Researcher: A phenylalanine sits in a proline-rich loop at this site on the target, an ABC transporter domain-containing protein from Psychrosphaera.

The target's sequence: MLTCFSIVKRYGSKPIINNFSHDFTTNNTKVIGPNGSGKSTLLRLLAGLEMPTKGKINSSAPLTELISISSDSITPPEFLSTAEVTELFQRYSHFDNTYYQNVIKQLDLGEFEHKKFAKLSSGTKKKFSVLWALSQHSEILILDEPFASLDQDSQSVFKKIIQADDRKLIFVDHENILDFDDSVHV

The starting 70-residue minibinder: GEDDDEKLAKKLEKWLKKYEKQADKVKKSFERVKKDDSDENIEKFEKDIEQLAKKNPFLAMIIRKFLNNN

Predicted starting complex, target first:
Amino acid sequence: MLTCFSIVKRYGSKPIINNFSHDFTTNNTKVIGPNGSGKSTLLRLLAGLEMPTKGKINSSAPLTELISISSDSITPPEFLSTAEVTELFQRYSHFDNTYYQNVIKQLDLGEFEHKKFAKLSSGTKKKFSVLWALSQHSEILILDEPFASLDQDSQSVFKKIIQADDRKLIFVDHENILDFDDSVHV
Amino acid sequence: GEDDDEKLAKKLEKWLKKYEKQADKVKKSFERVKKDDSDENIEKFEKDIEQLAKKNPFLAMIIRKFLNNN
């Protein structure tokens, strides 16, 4: 499924991840650690967006097919509208348009589709980022701070949406909103 | 359709010019992997796309999804 063997990640001379090993056997895993400890770096490694400097990640399928990810560290181009970013996901992933449009209606996000993504509020950017990850077909969902920048009402809606998703979940959540079966420390 | 594909492709080309050096490296190393999928060529490709990801993780993500679909 998904297993890390002695993962090391360095940027230049500074180690960011140092000897991380874990077998993600449970359904919900929380990644815990202080800001700057490498949590977002670990999530990008698990999603196959970066290679470890040392160690191996074993998976049942290519990581980029196995996993969909939401993280503020993955920012769309400034000149694209929100709808144009969505079109990239529609063209280059298995994207559930019916699901996406239903949640757009539920959250009243339609007014933002033609606006440049870079000009959206932090909360609105977060809503689209999480929704894009949820709307991609994958076996594992990775959510990096899915509730940050959201008001309480939006947090409650996304909590219900995420809880209804049956996929394996790996997440960072400083708001302590989601339950988990296992945890890892970075 | 085809017109939407061309419009999006033009926007992507403009965006790729901003990262032209890294994108050219990724393109060249990917073509080597297509010709010869040795571990050495795969490692070079992964290193080149990682350099792009340091500057633009989103672009690196889209490129990987595109390559997996082709």

Modeller: Every structure and outcome here is predicted, with no measurement involved. Each design is compared with the template, the best design so far.

Researcher: What is the binding outcome of p.Ala9Asp/p.Arg64Met?

Modeller: Greatly improved predicted binding, so this becomes the template. In binder helix 1, Asp9 forms a salt bridge to target Arg91, where alanine had no steady contact. In helix 3, Met64 stays against target Thr64 but loses arginine's hydrogen bond to the target's Gly48 backbone. Binder Ile62 also reaches target Phe89. Neither change can be credited separately.

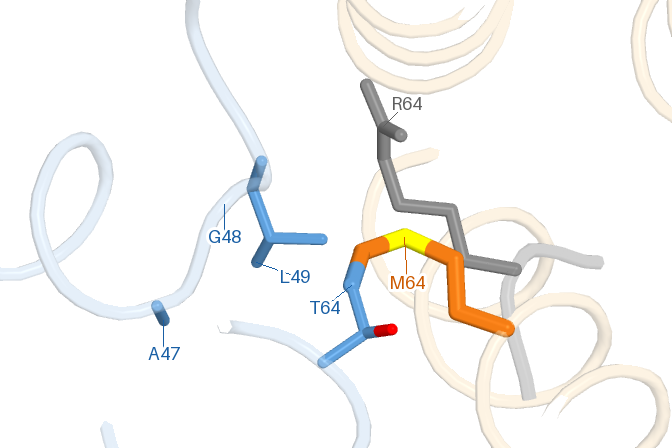
The p.Arg64Met change, old side chain gray and new orange, with target Gly48 and Thr64 in blue. Only one of the repeated predictions is pictured each time, with dashes for its possible hydrogen bonds; a bond that most other predictions lack is treated as absent in the text.

Researcher: Which way does binding move with p.Trp15Phe/p.Lys65Leu?

Modeller: Downward, in the prediction. Binder Phe15, in helix 1, keeps tryptophan's target partners, Pro77 and Phe79. Binder Leu65, in helix 3, trades a hydrogen bond to target Gln136 for contact with target Phe89 and Ser93. Either change could be responsible.

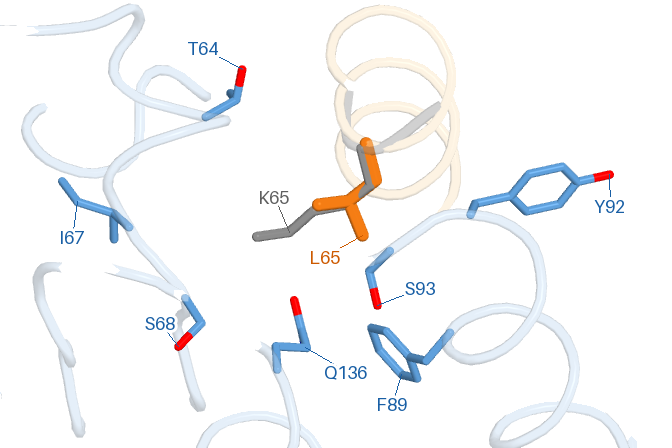
The p.Lys65Leu change among target Phe89, Tyr92, Ser93 and Gln136.

Researcher: Does p.Trp15His/p.Asn68Tyr strengthen or weaken binding?

Modeller: It is predicted to weaken it. Histidine offers target Pro77 and Phe79 a smaller, more polar ring. Binder Tyr68 meets target Pro62, giving up asparagine's hydrogen bond to target Thr64 and contact with Glu65. Both changes may carry a cost.

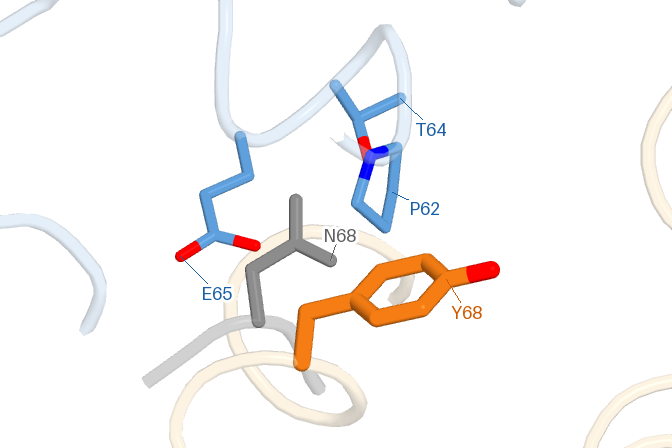
The p.Asn68Tyr change near target Pro62, Thr64 and Glu65.

Researcher: How does p.Asp5Lys fare?

Modeller: Predicted binding is essentially unchanged, and the template stays. This helix 1 change loses a salt bridge to target Arg91 but removes a like-charge pairing with target Glu87, so the effects may cancel. The backbone hydrogen bond to Arg91 persists.

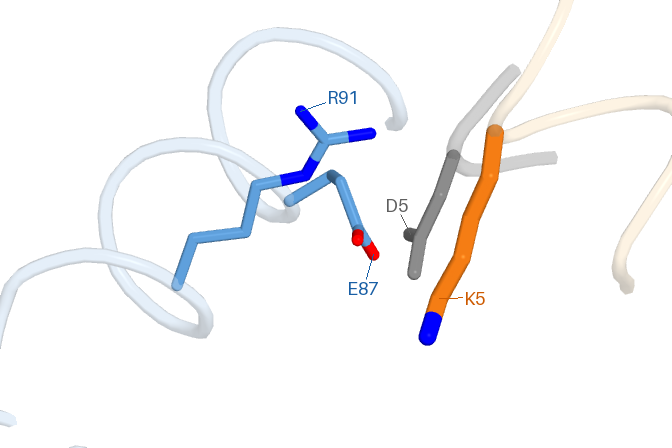
The p.Asp5Lys change beside target Glu87 and Arg91.

Researcher: What is the direction for p.Trp15Phe/p.Glu50Ser/p.Met61Leu?

Modeller: Downward: modelled binding deteriorates. In binder helix 2, Ser50 loses glutamate's salt bridge to target Lys9 and only grazes the surface. Binder Leu61 shifts from target Ile74 and Phe89 to Leu49 and Ile69, while binder Phe15 retains its partners. The cause is not isolated.

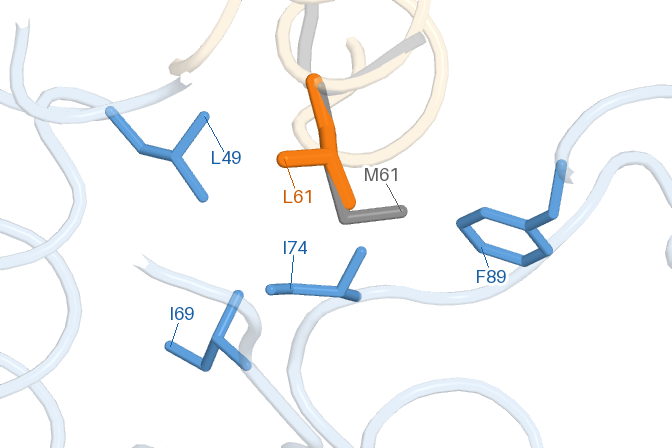
The p.Met61Leu change with target Leu49, Ile69, Ile74 and Phe89.

Researcher: Is binding stronger or weaker with p.Trp15Phe alone?

Modeller: It is predicted to be much weaker. Both rings lie against target Pro77 and Phe79, so the partners alone don't explain it. Tryptophan's broader ring plausibly covers this loop better.

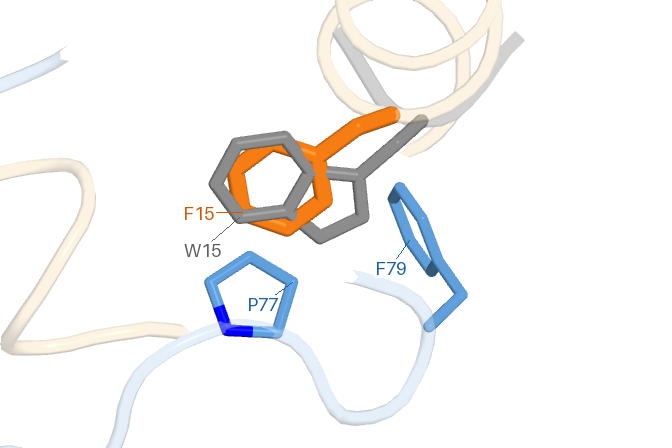
The p.Trp15Phe change beside target Pro77 and Phe79.

Researcher: What comes of p.Pro57Ala?

Modeller: About the same predicted binding, so proline stays. Either residue in binder helix 3 touches target Ile74, suggesting that a small nonpolar side chain suffices.

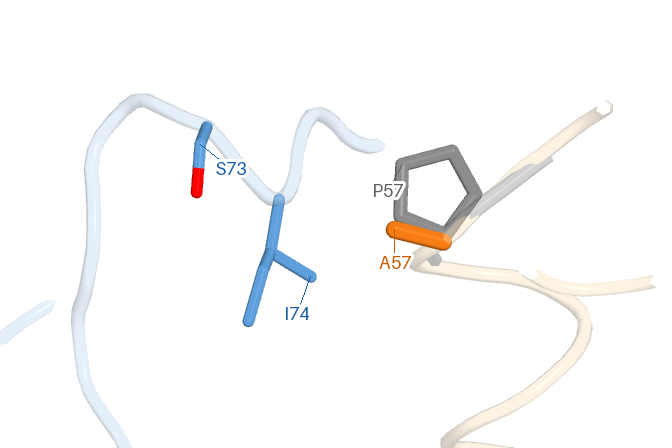
The p.Pro57Ala change near target Ser73 and Ile74.

Researcher: Where does p.Glu43Phe/p.Glu50Ser/p.Lys65Leu take binding?

Modeller: Upward: predicted binding improves, and all three changes enter the template. In binder helix 2, Phe43 rests on target Met51, where glutamate had no steady contact. Binder Ser50 loses the salt bridge to target Lys9, but removes a negative charge near target Glu50 and hydrogen-bonds to the Met51 backbone. Binder Leu65 exchanges the target Gln136 hydrogen bond for packing against target Phe89 and Ser93, keeping Tyr92. Added nonpolar contact may help, though the credit is joint.

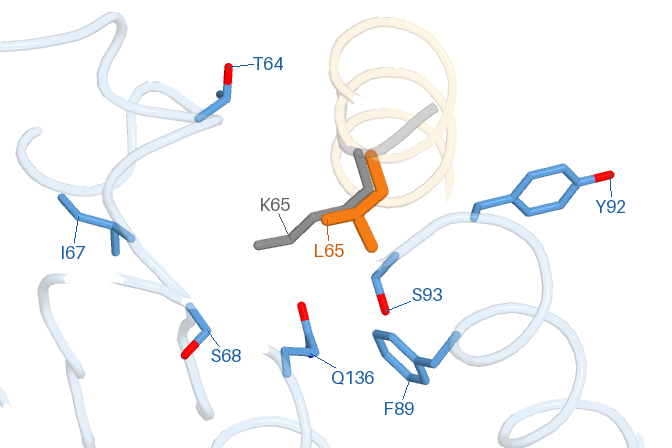
The p.Lys65Leu change with target Phe89, Tyr92, Ser93 and Gln136.

Researcher: Does p.Phe43Tyr/p.Lys47Pro/p.Phe58Gln strengthen or weaken binding?

Modeller: It is predicted to weaken it greatly, and no reliable bound arrangement emerges. In the template, binder Phe43 and Lys47 touch target Met51, while binder Phe58 nestles among target Ile74 to Pro77, Val85, Leu88 and Phe89. Glutamine probably suits that nonpolar pocket poorly, and proline may disrupt helix 2.

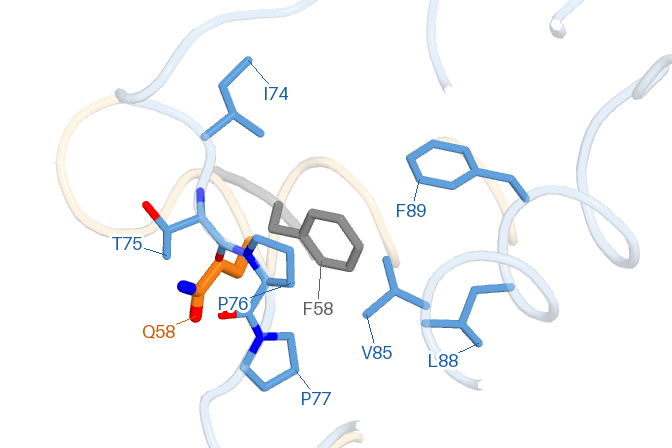
The p.Phe58Gln change, overlaid on the earlier pose, among target Ile74, Pro77, Val85, Leu88 and Phe89.

Researcher: What is the outcome of p.Leu8Glu/p.Glu46Lys/p.Ala53Leu?

Modeller: Severely impaired predicted binding, with the binder's placement uncertain. In the template, binder Leu8 lies against target Glu84, Glu87 and Arg91, where the acids might repel glutamate. Binder Ala53 touches target Leu49, perhaps leaving little room for leucine, and binder Glu46 only brushes target Met51. No single change can be blamed.

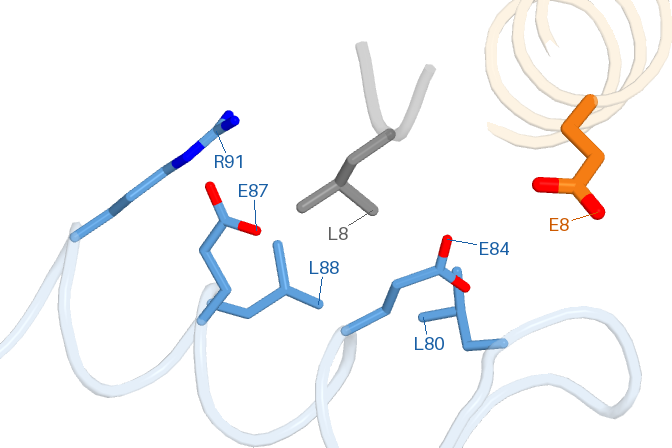
The p.Leu8Glu change, overlaid on the earlier pose, near target Glu84, Glu87 and Arg91.

Researcher: Which way does p.Trp15Phe/p.Phe66Tyr go?

Modeller: Downward, as computed. Binder residue 66 still meets target Tyr92, with no new hydrogen bond from its hydroxyl, and binder residue 15 still meets target Pro77 and Phe79. Losing tryptophan could account for the decline, given its earlier effect alone.

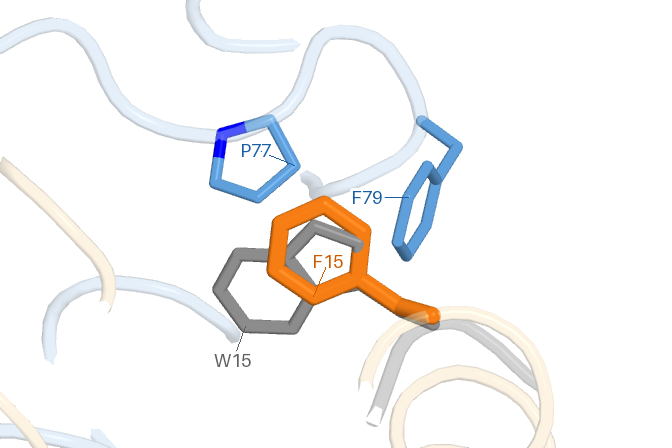
The p.Trp15Phe change with target Pro77 and Phe79.

Researcher: Stronger or weaker with p.Trp15Leu/p.Phe43Ile/p.Phe58Leu?

Modeller: Far weaker, by prediction, with no dependable pose. The binder loses aromatic rings facing target Phe79, Met51 and the pocket around Val85. Smaller, branched side chains may fit those surfaces less well.

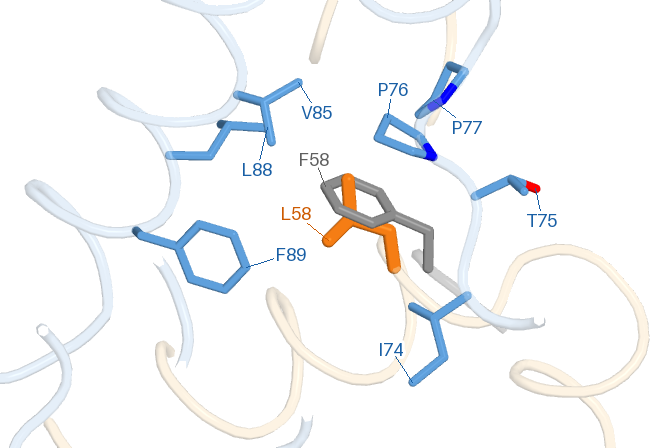
The p.Phe58Leu change among target Ile74, Pro77, Val85, Leu88 and Phe89.

Researcher: How does p.Leu8Tyr/p.Ser50Asp/p.Leu65Tyr turn out?

Modeller: Predicted binding is greatly impaired. Binder Tyr8 gains a hydrogen bond to the target's Glu84 backbone, and binder Asp50 a salt bridge to target Lys9, but negative charge returns beside target Glu50. Binder Tyr65 exchanges target Tyr92 for Gln136, and binder Ala53 leaves target Leu49. Repulsion and added bulk may outweigh the new bonds.

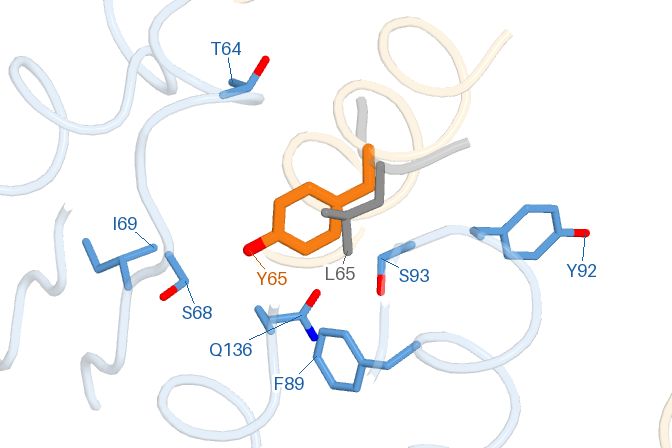
The p.Leu65Tyr change among target Phe89, Tyr92, Ser93 and Gln136.

Researcher: What direction does p.Trp15Phe alone take on this template?

Modeller: Downward: expected binding deteriorates, though less sharply than on the earlier template. Target Pro77 and Phe79 remain in contact, again suggesting that ring size matters.

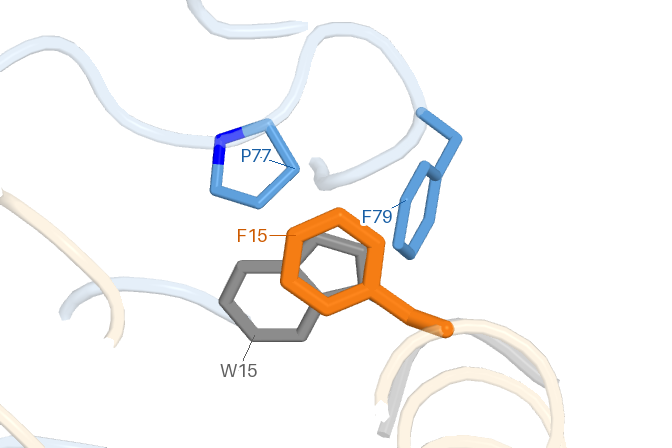
The p.Trp15Phe change next to target Pro77 and Phe79.

Researcher: Does p.Met61Leu strengthen or weaken binding?

Modeller: Neither; predicted binding stays about the same, and methionine remains. Leucine keeps target Phe89 but loses Ile74, a contact that seems dispensable at this position.

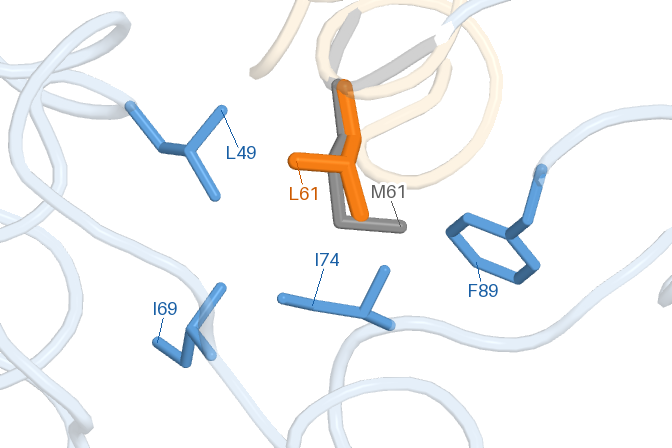
The p.Met61Leu change near target Ile69, Ile74 and Phe89.

Researcher: What results from p.Lys34Gln?

Modeller: Essentially unchanged predicted binding, so it is not kept. Neither side chain at this helix 1 position steadily touches the target.

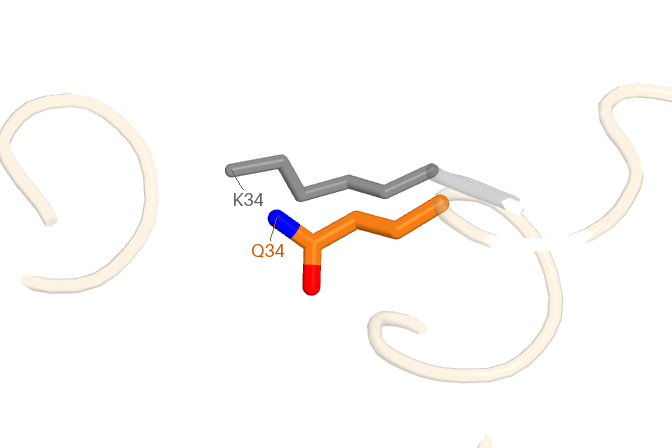
The p.Lys34Gln change, with no target residue close enough to draw.

Researcher: Which way does binding move with p.Glu46Lys?

Modeller: Upward: predicted binding improves, and the change is kept. In binder helix 2, Lys46 lies against target Met51, which glutamate only skimmed, plausibly using its longer hydrocarbon stem. Binder Phe30, Val33 and Phe45 gain contact with target Leu63, suggesting that the binder settles differently. Meanwhile, binder Ser50 loses its hydrogen bond, and binder Leu65 and Asn68 leave target Tyr92 and Glu65, respectively.

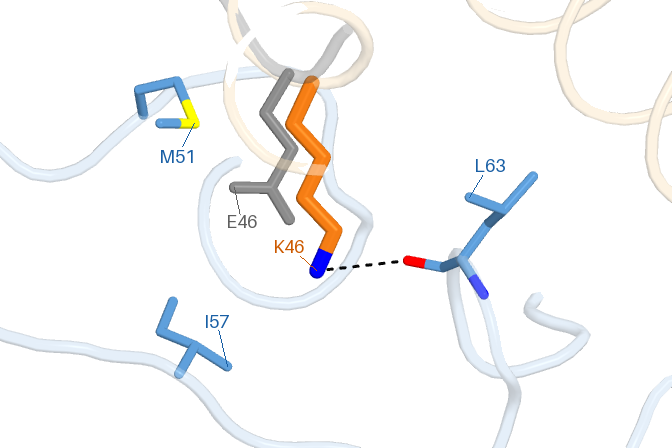
The p.Glu46Lys change with target Met51, Ile57 and Leu63.

Researcher: Which design is best overall?

Modeller: The one carrying p.Ala9Asp/p.Glu43Phe/p.Glu46Lys/p.Glu50Ser/p.Arg64Met/p.Lys65Leu. Its predicted binding is far better than the starting design's, and its interface is modelled with confidence.

Its sequence: GEDDDEKLDKKLEKWLKKYEKQADKVKKSFERVKKDDSDENIFKFKKDISQLAKKNPFLAMIIMLFLNNN

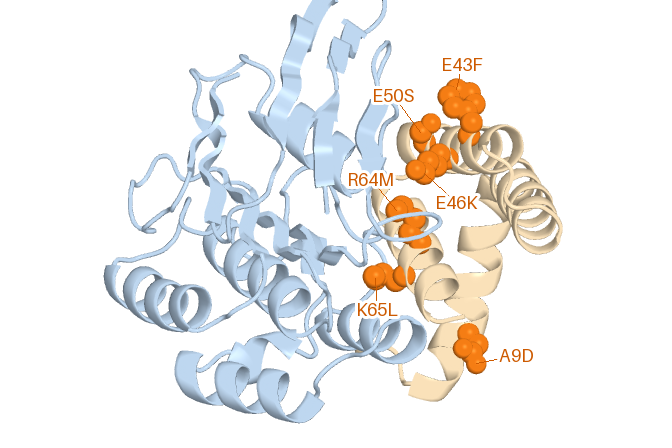
The final complex, target pale blue and binder pale orange, with side chains that differ from the start as orange spheres.

Researcher: What does this target want from a binder?

Modeller: The predictions favor an aromatic core: binder Trp15 against target Pro77 and Phe79, and binder Phe58 in the neighboring nonpolar pocket. The tryptophan has the firmer support, since Phe58 changes only alongside other residues.

Around that core, they favor binder Lys46 against target Met51. As parts of combined changes, they also favor binder Phe43 there, a small neutral serine at binder position 50, nonpolar Met64 and Leu65 in binder helix 3, and binder Asp9 opposite target Arg91. Binder positions 5, 34, 57 and 61 tolerate the single changes tried.

They argue against shrinking binder Trp15 and, less certainly, against a polar or smaller residue at binder position 58, proline within helix 2, extra bulk at binder positions 8, 53 and 65, and acids facing target Glu50, Glu84 or Glu87.